# Antibody substitutions at a haloalkane dehalogenase surface

The binder, an antibody Fv, covers a patch of helix, loop and strand on the AB hydrolase-1 domain of haloalkane dehalogenase from Bradyrhizobium diazoefficiens. The patch mixes prolines and aliphatic side chains with polar and basic ones. All structures and outcomes here are computed rather than measured.

Target sequence: PVVLFLHGNPTSSHIWRNILPLVSPVAHCIAPDLIGFGQSGKPDIAYRFFDHVRYLDAFIEQRGVTSAYLVAQDWGTALAFHLAARRPDFVRGLAFMEFIRPMPTWQDFHH

Starting design: VH: QVQLVQSGAEVKKPGASVKVSCKGSGYKFSYHAIHWVRQAPGQRLEWIGEINPDYGYIKYNQKFKGRVTLTVDISASTAYMELSSLRSEDTAVYYCARPLEYDEPPGSMSIWGQGTLVTVSS VL: DVVMTQSPLSLPVTPGEPASISCRSSQSVLEFFGETFLNWYLQKPGQSPQLLIYGASNRASGVPDRFSGSGSGTDFTLKISRVEAEDVGVYYCMQKTLLSITFGQGTKVEIK

Predicted starting complex, target first:
Amino acid sequence: PVVLFLHGNPTSSHIWRNILPLVSPVAHCIAPDLIGFGQSGKPDIAYRFFDHVRYLDAFIEQRGVTSAYLVAQDWGTALAFHLAARRPDFVRGLAFMEFIRPMPTWQDFHH
Amino acid sequence: QVQLVQSGAEVKKPGASVKVSCKGSGYKFSYHAIHWVRQAPGQRLEWIGEINPDYGYIKYNQKFKGRVTLTVDISASTAYMELSSLRSEDTAVYYCARPLEYDEPPGSMSIWGQGTLVTVSS
Amino acid sequence: DVVMTQSPLSLPVTPGEPASISCRSSQSVLEFFGETFLNWYLQKPGQSPQLLIYGASNRASGVPDRFSGSGSGTDFTLKISRVEAEDVGVYYCMQKTLLSITFGQGTKVEIK
């Protein structure tokens, strides 16, 4: 299975560094960098969000991913829900983090 | 066309080291882990380890821990397996391999290199 | 360490007839989100191995439908409904844990 990790603003894929080794034995882990997420402040947030939606769609297509579990943080949760609403056959499951804090174990992550 | 092409056969003496290369083409090298597997003459396949080029994840078969080192050069699209303190029982064909599709679970090996014969003899 | 035991180790067959290969694991094979980490490979004479079945029962791309896999827990089976001359070689089962990968001894299929 594929697990797609979606970070929020102003973070990067680096936030997943402690989780990736724990999941990699049982899933293909993919953690794109969503650079520029909410950084300018001048364009409408909905407009910049849509740019990231287009990027994510292109990224998924380029990688050849046909379905995935989504793990999301912060603004990444909005991307994950938007993807799930548009492509229900693509999303196999969702997990969310409201805070930027590494979990000590995988079991704690699932609470 | 996705391919893994390995370095040529090696003849080594006991106690030496060997470094086998595995060059990937037809895909972005960082997208998939590379597994290393060997097969001694007439014996079963034996997993040596894996390395993920993207975030440097490495796992070794405990049997080889301390004698094997897996590395990658992403810019050269090449993985390397180095085995040290060679013994005659290390004589085998060494393969690199990766999955073809994400539908295949981790550890699946659809794309194989051609194999590299390493002969250890005195 | 998980030990994978295949039966038979040698399987002479007549073309057009079925063949069946057993693979037994010393402990239950890893399952995660409905994915069973049990694969089958064929190594034809002088060639690198090729993946036949993944997840216990899924045929890999390009594998003919005469190959099928089944089983769960510790007992798994590869079946060839009608053996063809091109099917000769050594068949290996493989399992993956969180820590390691192990293969069975191999089953040599040959035309008699």

Binder residues carry H: for the heavy chain or L: for the light chain, while unprefixed residues, such as L20 and H28, belong to the target. Numbering is sequential along each chain. Each step is made on the running best, initially the starting design, and compared with it.

## Around the helix and its adjoining loop

Step 1, L:F37M, is predicted to be tolerated. Either side chain at this CDR-L1 position rests against V26, suggesting that the contact does not require a ring. With no clear gain, the starting design stays.

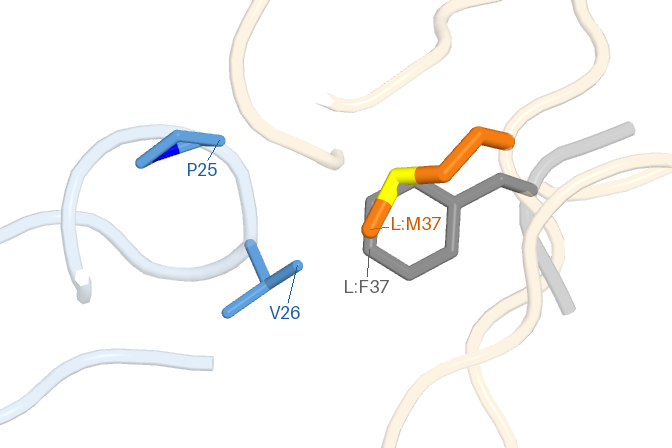
L:F37M near P25 and V26, with the old side chain gray, the new one orange and target residues blue. Each close-up shows one of several predicted models, with close polar atoms joined by dashes; the text follows the consensus of the predictions, so the two can differ.

Step 2, H:Y31E + H:Y57Q, is expected to leave affinity about the same. The glutamate in CDR-H1 adds a salt bridge to R63. In CDR-H2, the glutamine reaches L20 and hydrogen bonds to S24, while H:Y55 trades its own S24 bond for bonds to the target backbone. Neither substitution is kept.

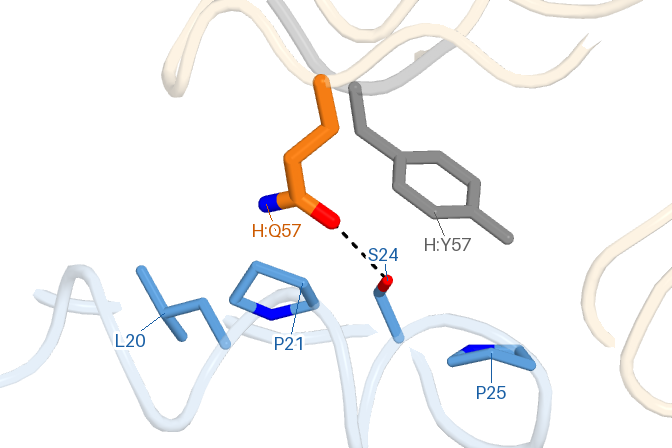
H:Y57Q beside L20, P21, S24 and P25.

In step 3, H:Y57M + L:E35I is predicted to be tolerated, without displacing the running best. Methionine preserves the P21 and S24 contacts and adds L20. Isoleucine in CDR-L1 still meets P1 but cannot form the salt bridge to R92, so that bridge may matter little, or its loss may be offset.

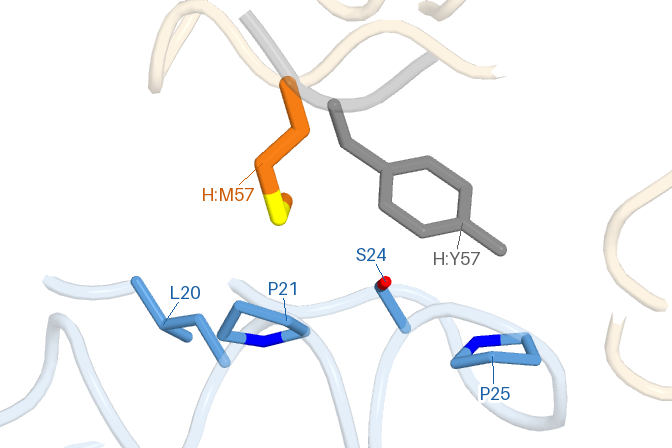
H:Y57M beside L20, P21, S24 and P25.

## The third loops beside P25 and H28

Step 4, H:P105D, is predicted to be neutral and is set aside. Proline and aspartate both only graze H28 from CDR-H3, which may explain the indifference.

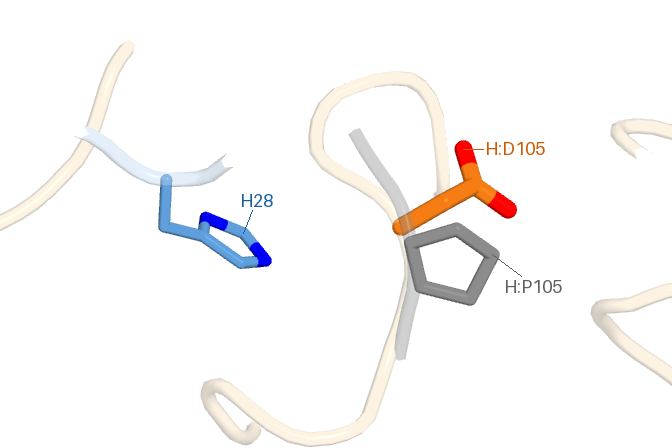
H:P105D near H28.

Step 5, L:K96V, is expected to reduce affinity. The CDR-L3 lysine lies against P25, which a short, branched valine might struggle to reach. The variant cannot be placed reliably on the target, so this explanation is tentative. Lysine stays.

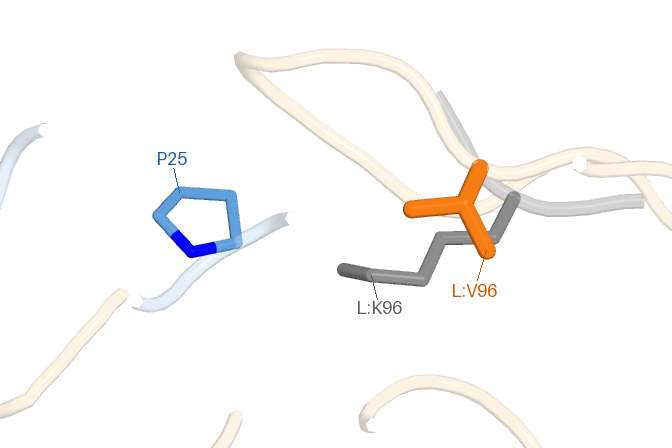
L:K96V near P25.

With H:P99Q, step 6 is predicted to be damaging, though with some doubt. Proline at the base of CDR-H3 hardly reaches H28, whereas glutamine contacts it and forms a hydrogen bond. These gains do not explain the result, and proline is retained.

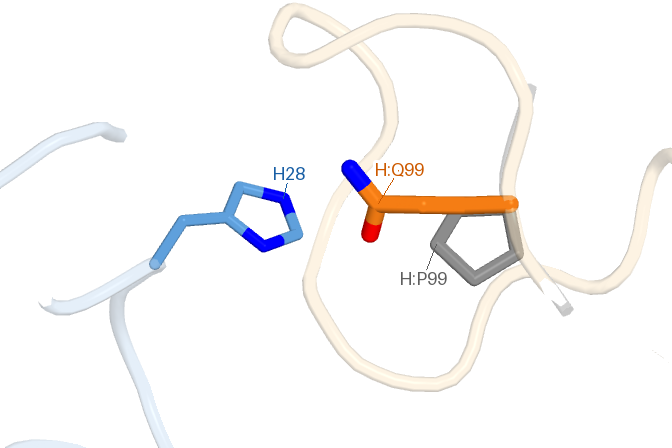
H:P99Q near H28.

## CDR-H2 and the light-chain edge

Step 7, H:D54E + H:Y57I, is expected to enhance affinity and becomes the running best. Aspartate has no stable target partner, while glutamate, one methylene longer, forms a salt bridge with R63. Isoleucine gives up S24 and sits against the nonpolar L20 and P21, and H:Y55 shifts its hydrogen bond from S24 to the A31 backbone. Either substitution could supply the benefit.

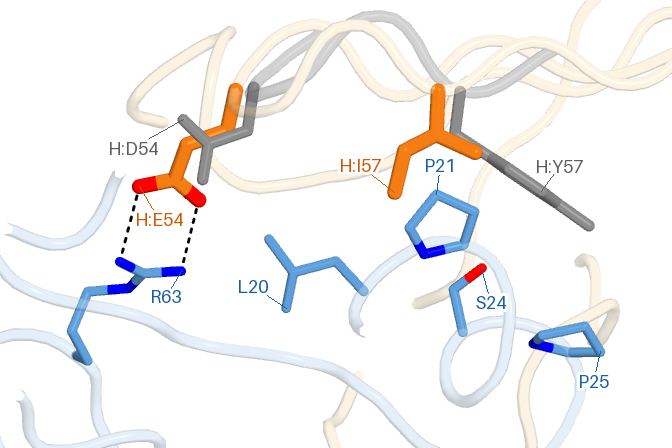
H:D54E + H:Y57I with L20, P21, S24, P25 and R63.

Step 8, L:E35D + L:K96R, is predicted to be slightly advantageous, and both substitutions carry forward. The shorter acid draws back from P1, while arginine maintains the P25 contact. Elsewhere, H:K59 meets P25 and H:Y102 gains a backbone hydrogen bond to H28. The small gain cannot be assigned to one substitution.

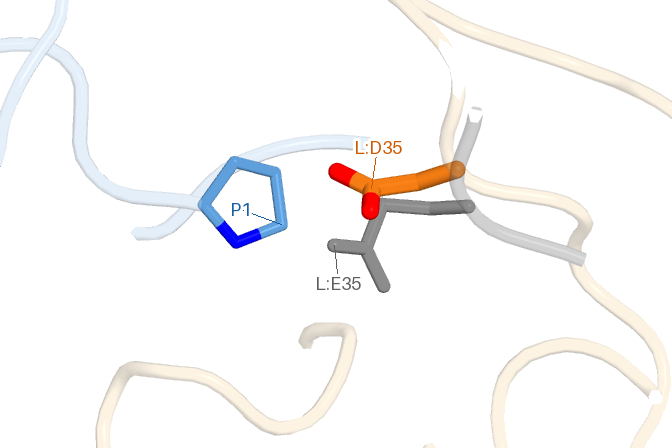
L:E35D near P1.

## CDR-H3 and its neighbours

In step 9, H:P105R + L:F37V is expected to give a much weaker binder and is dropped. Arginine reaches P1, but valine nearly loses V26, and the backbone hydrogen bonds from H:Y102 and H:E104 to H28 disappear. Since L:M37 and H:D105 are tolerated, plausible causes are too little reach at the first position or a bulky cation at the second.

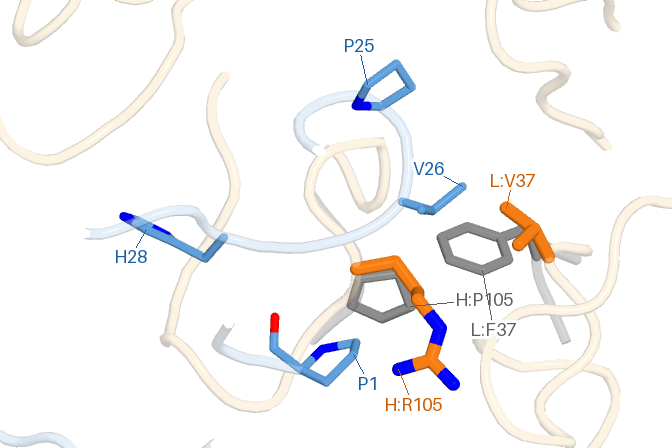
H:P105R + L:F37V with P1, P25, V26 and H28.

Step 10, H:P106F + L:L98M, is predicted to be severely damaging. In the running best, the proline fits along P25, V26, A27 and H28, and the CDR-L3 leucine touches P25. A large ring may disrupt that fit, but the variant has no dependable modelled placement, and the methionine may contribute. Neither is kept.

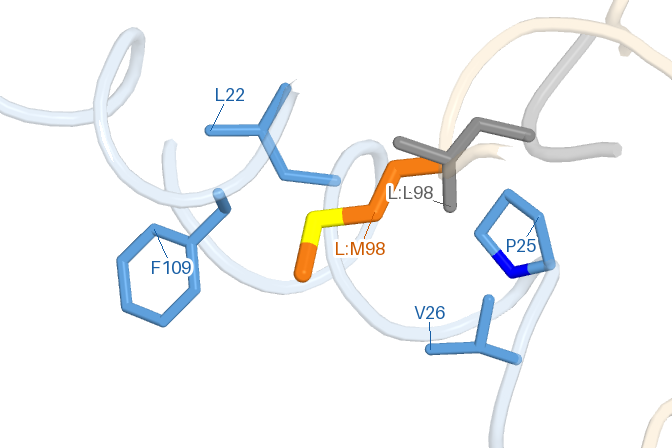
L:L98M with L22, P25, V26 and F109.

For step 11, H:Y31E + H:Y102E is expected to reduce affinity sharply and is discarded. H:Y102 spreads across V2, H28, I30, G64 and V65 and hydrogen bonds to R63 and H28. Its replacement retains only the packing against V2 and H28. H:E31 again pairs with R63, as in the tolerated step 2, so losing the CDR-H3 tyrosine is the likelier cause.

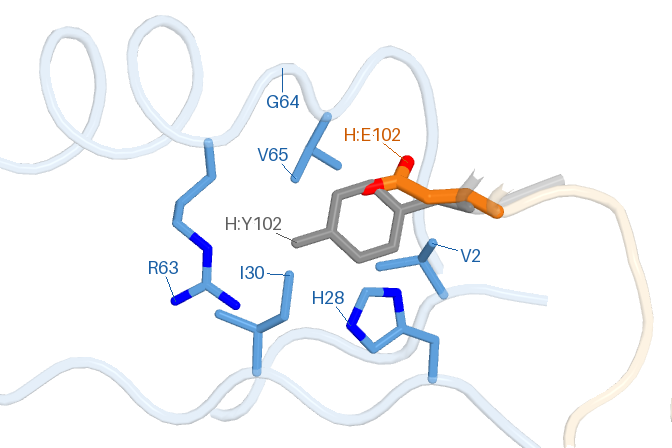
H:Y102E among V2, H28, I30, R63, G64 and V65.

## R63 and the interface margins

Step 12, H:E54Q + L:L30I, is predicted to be strongly damaging, leaving the running best unchanged. Glutamine replaces the R63 salt bridge with a hydrogen bond, and H:K59 loses its bond to the P21 backbone. Both leucine and isoleucine in CDR-L1 merely brush V26, which points toward the lost charge without isolating it.

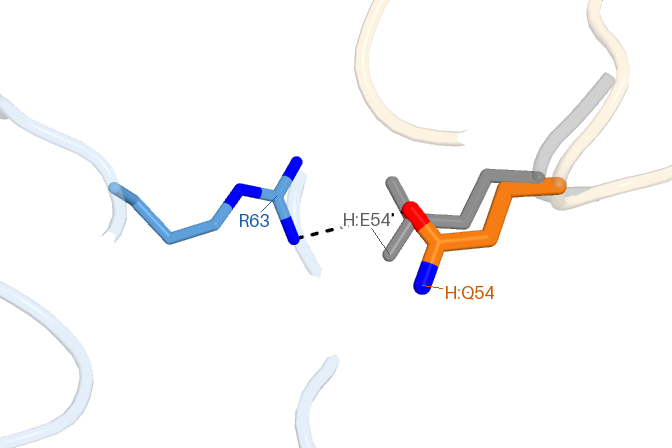
H:E54Q beside R63.

Step 13, H:E101N, is expected to yield a stronger binder and becomes the running best. Neither side chain at this CDR-H3 position has much contact with H28. Neighbouring H:Y102 gains packing against R63 but loses its backbone bond to H28, and H:K59 and H:P99 also shed contacts. The contacts offer no clear explanation, although removing a charge from an acidic loop may help it settle.

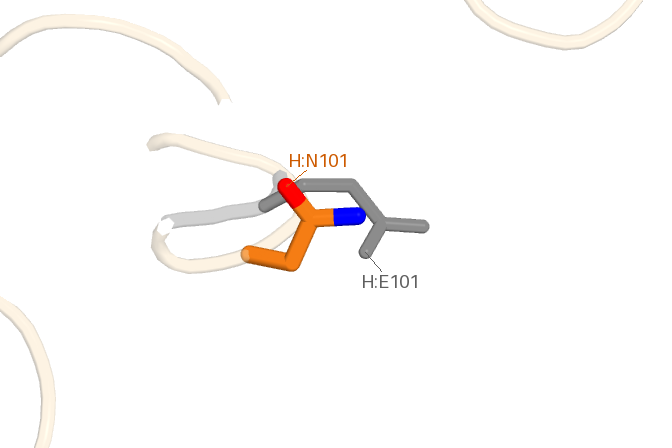
H:E101N, with no target residue close enough to be drawn.

In step 14, H:E54D + L:R96K is predicted to be damaging and is not adopted. Aspartate does bridge to R63 here, so the bridge alone cannot explain a preference for glutamate. Lysine stays against P25 but lacks arginine's hydrogen bond to its backbone. That loss may matter, as may the lost contacts of H:K59 with P21 and H:P106 with P25.

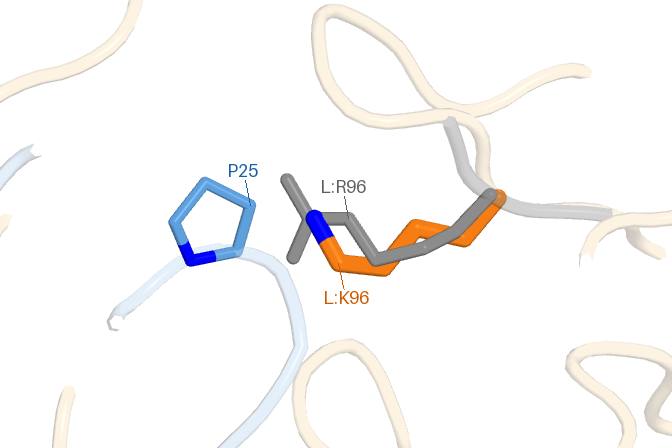
L:R96K beside P25.

## Along P25 to H28

Step 15, H:P106Y, is expected to produce a far weaker binder, so proline stays. Tyrosine keeps P25, A27 and H28 but exchanges V26 for S24. Because this substitution comes alone, it suggests that proline's compact shape or backbone constraint matters more than added bulk.

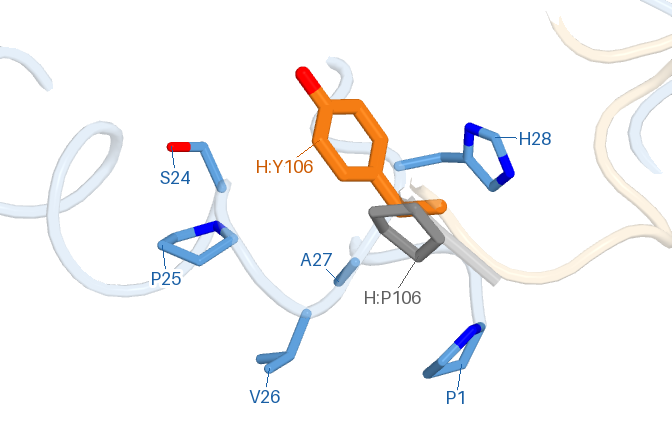
H:P106Y with P1 and S24 through H28.

Step 16, H:P106A + L:R96L, is expected to reduce affinity and is set aside. Alanine holds only V26 and A27, while leucine moves to V26 and cannot supply arginine's hydrogen bond. Both positions thus let go of P25, a plausible shared cause.

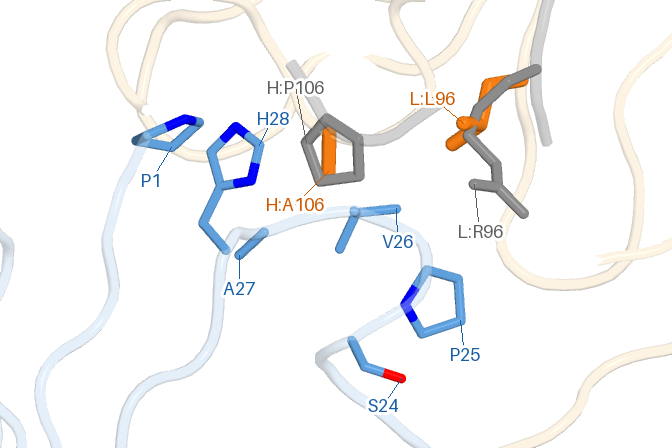
H:P106A + L:R96L with P1 and S24 through H28.

In step 17, H:E104H is predicted to be probably damaging, and glutamate stays. The backbone hydrogen bond to H28 survives the change of side chain. L:D35 loses P1 while H:K59 and H:P99 gain contacts, leaving no clear structural reason for the result.

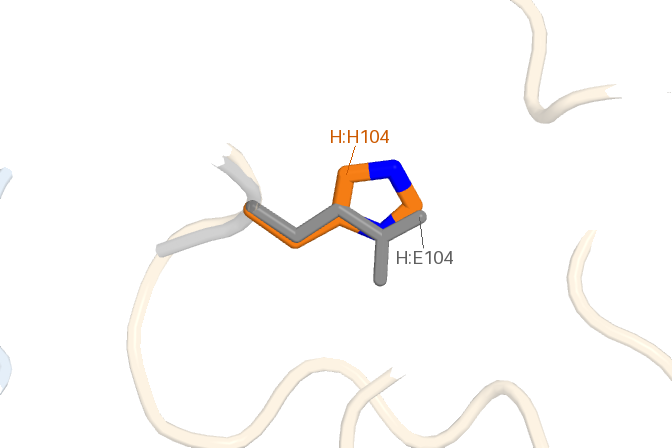
H:E104H, with no target residue close enough to be drawn.

## The whole interface

The overall best design comes from step 13 and carries H:D54E + H:Y57I + H:E101N + L:E35D + L:K96R. It is expected to be a much stronger binder than the starting design, with moderate confidence in its modelled interface.

Final design: VH: QVQLVQSGAEVKKPGASVKVSCKGSGYKFSYHAIHWVRQAPGQRLEWIGEINPEYGIIKYNQKFKGRVTLTVDISASTAYMELSSLRSEDTAVYYCARPLNYDEPPGSMSIWGQGTLVTVSS VL: DVVMTQSPLSLPVTPGEPASISCRSSQSVLEFFGDTFLNWYLQKPGQSPQLLIYGASNRASGVPDRFSGSGSGTDFTLKISRVEAEDVGVYYCMQRTLLSITFGQGTKVEIK

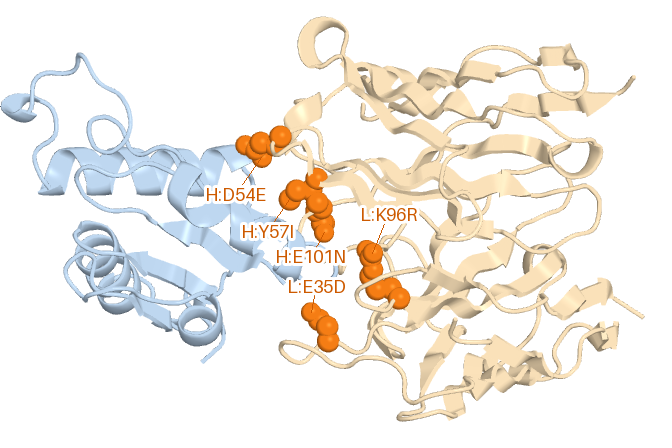
The final complex, with the target pale blue, the binder pale orange and side chains that differ from the start as orange spheres.

The predictions favor an interface centred on CDR-H3, with aromatic H:Y102 covering V2, H28, I30, R63 and V65, and compact H:P106 fitted along P25 to H28. Nearby, neutral H:N101 is preferred to glutamate. On the evidence of paired substitutions, they also favor acidic H:E54 facing R63, aliphatic H:I57 against L20 and P21, and long, basic L:R96 reaching the P25 backbone. At light-chain position 37, a hydrophobic side chain large enough to meet V26, either phenylalanine or methionine, appears suitable.

The changes to avoid, by the same predictions, are a bulky aromatic in place of H:P106, an acid in place of H:Y102, loss of the charge on H:E54 and a shorter aliphatic in place of L:R96. H:P99 and H:E104 are probably best left alone. An extra hydrogen bond or salt bridge does not by itself ensure better predicted affinity.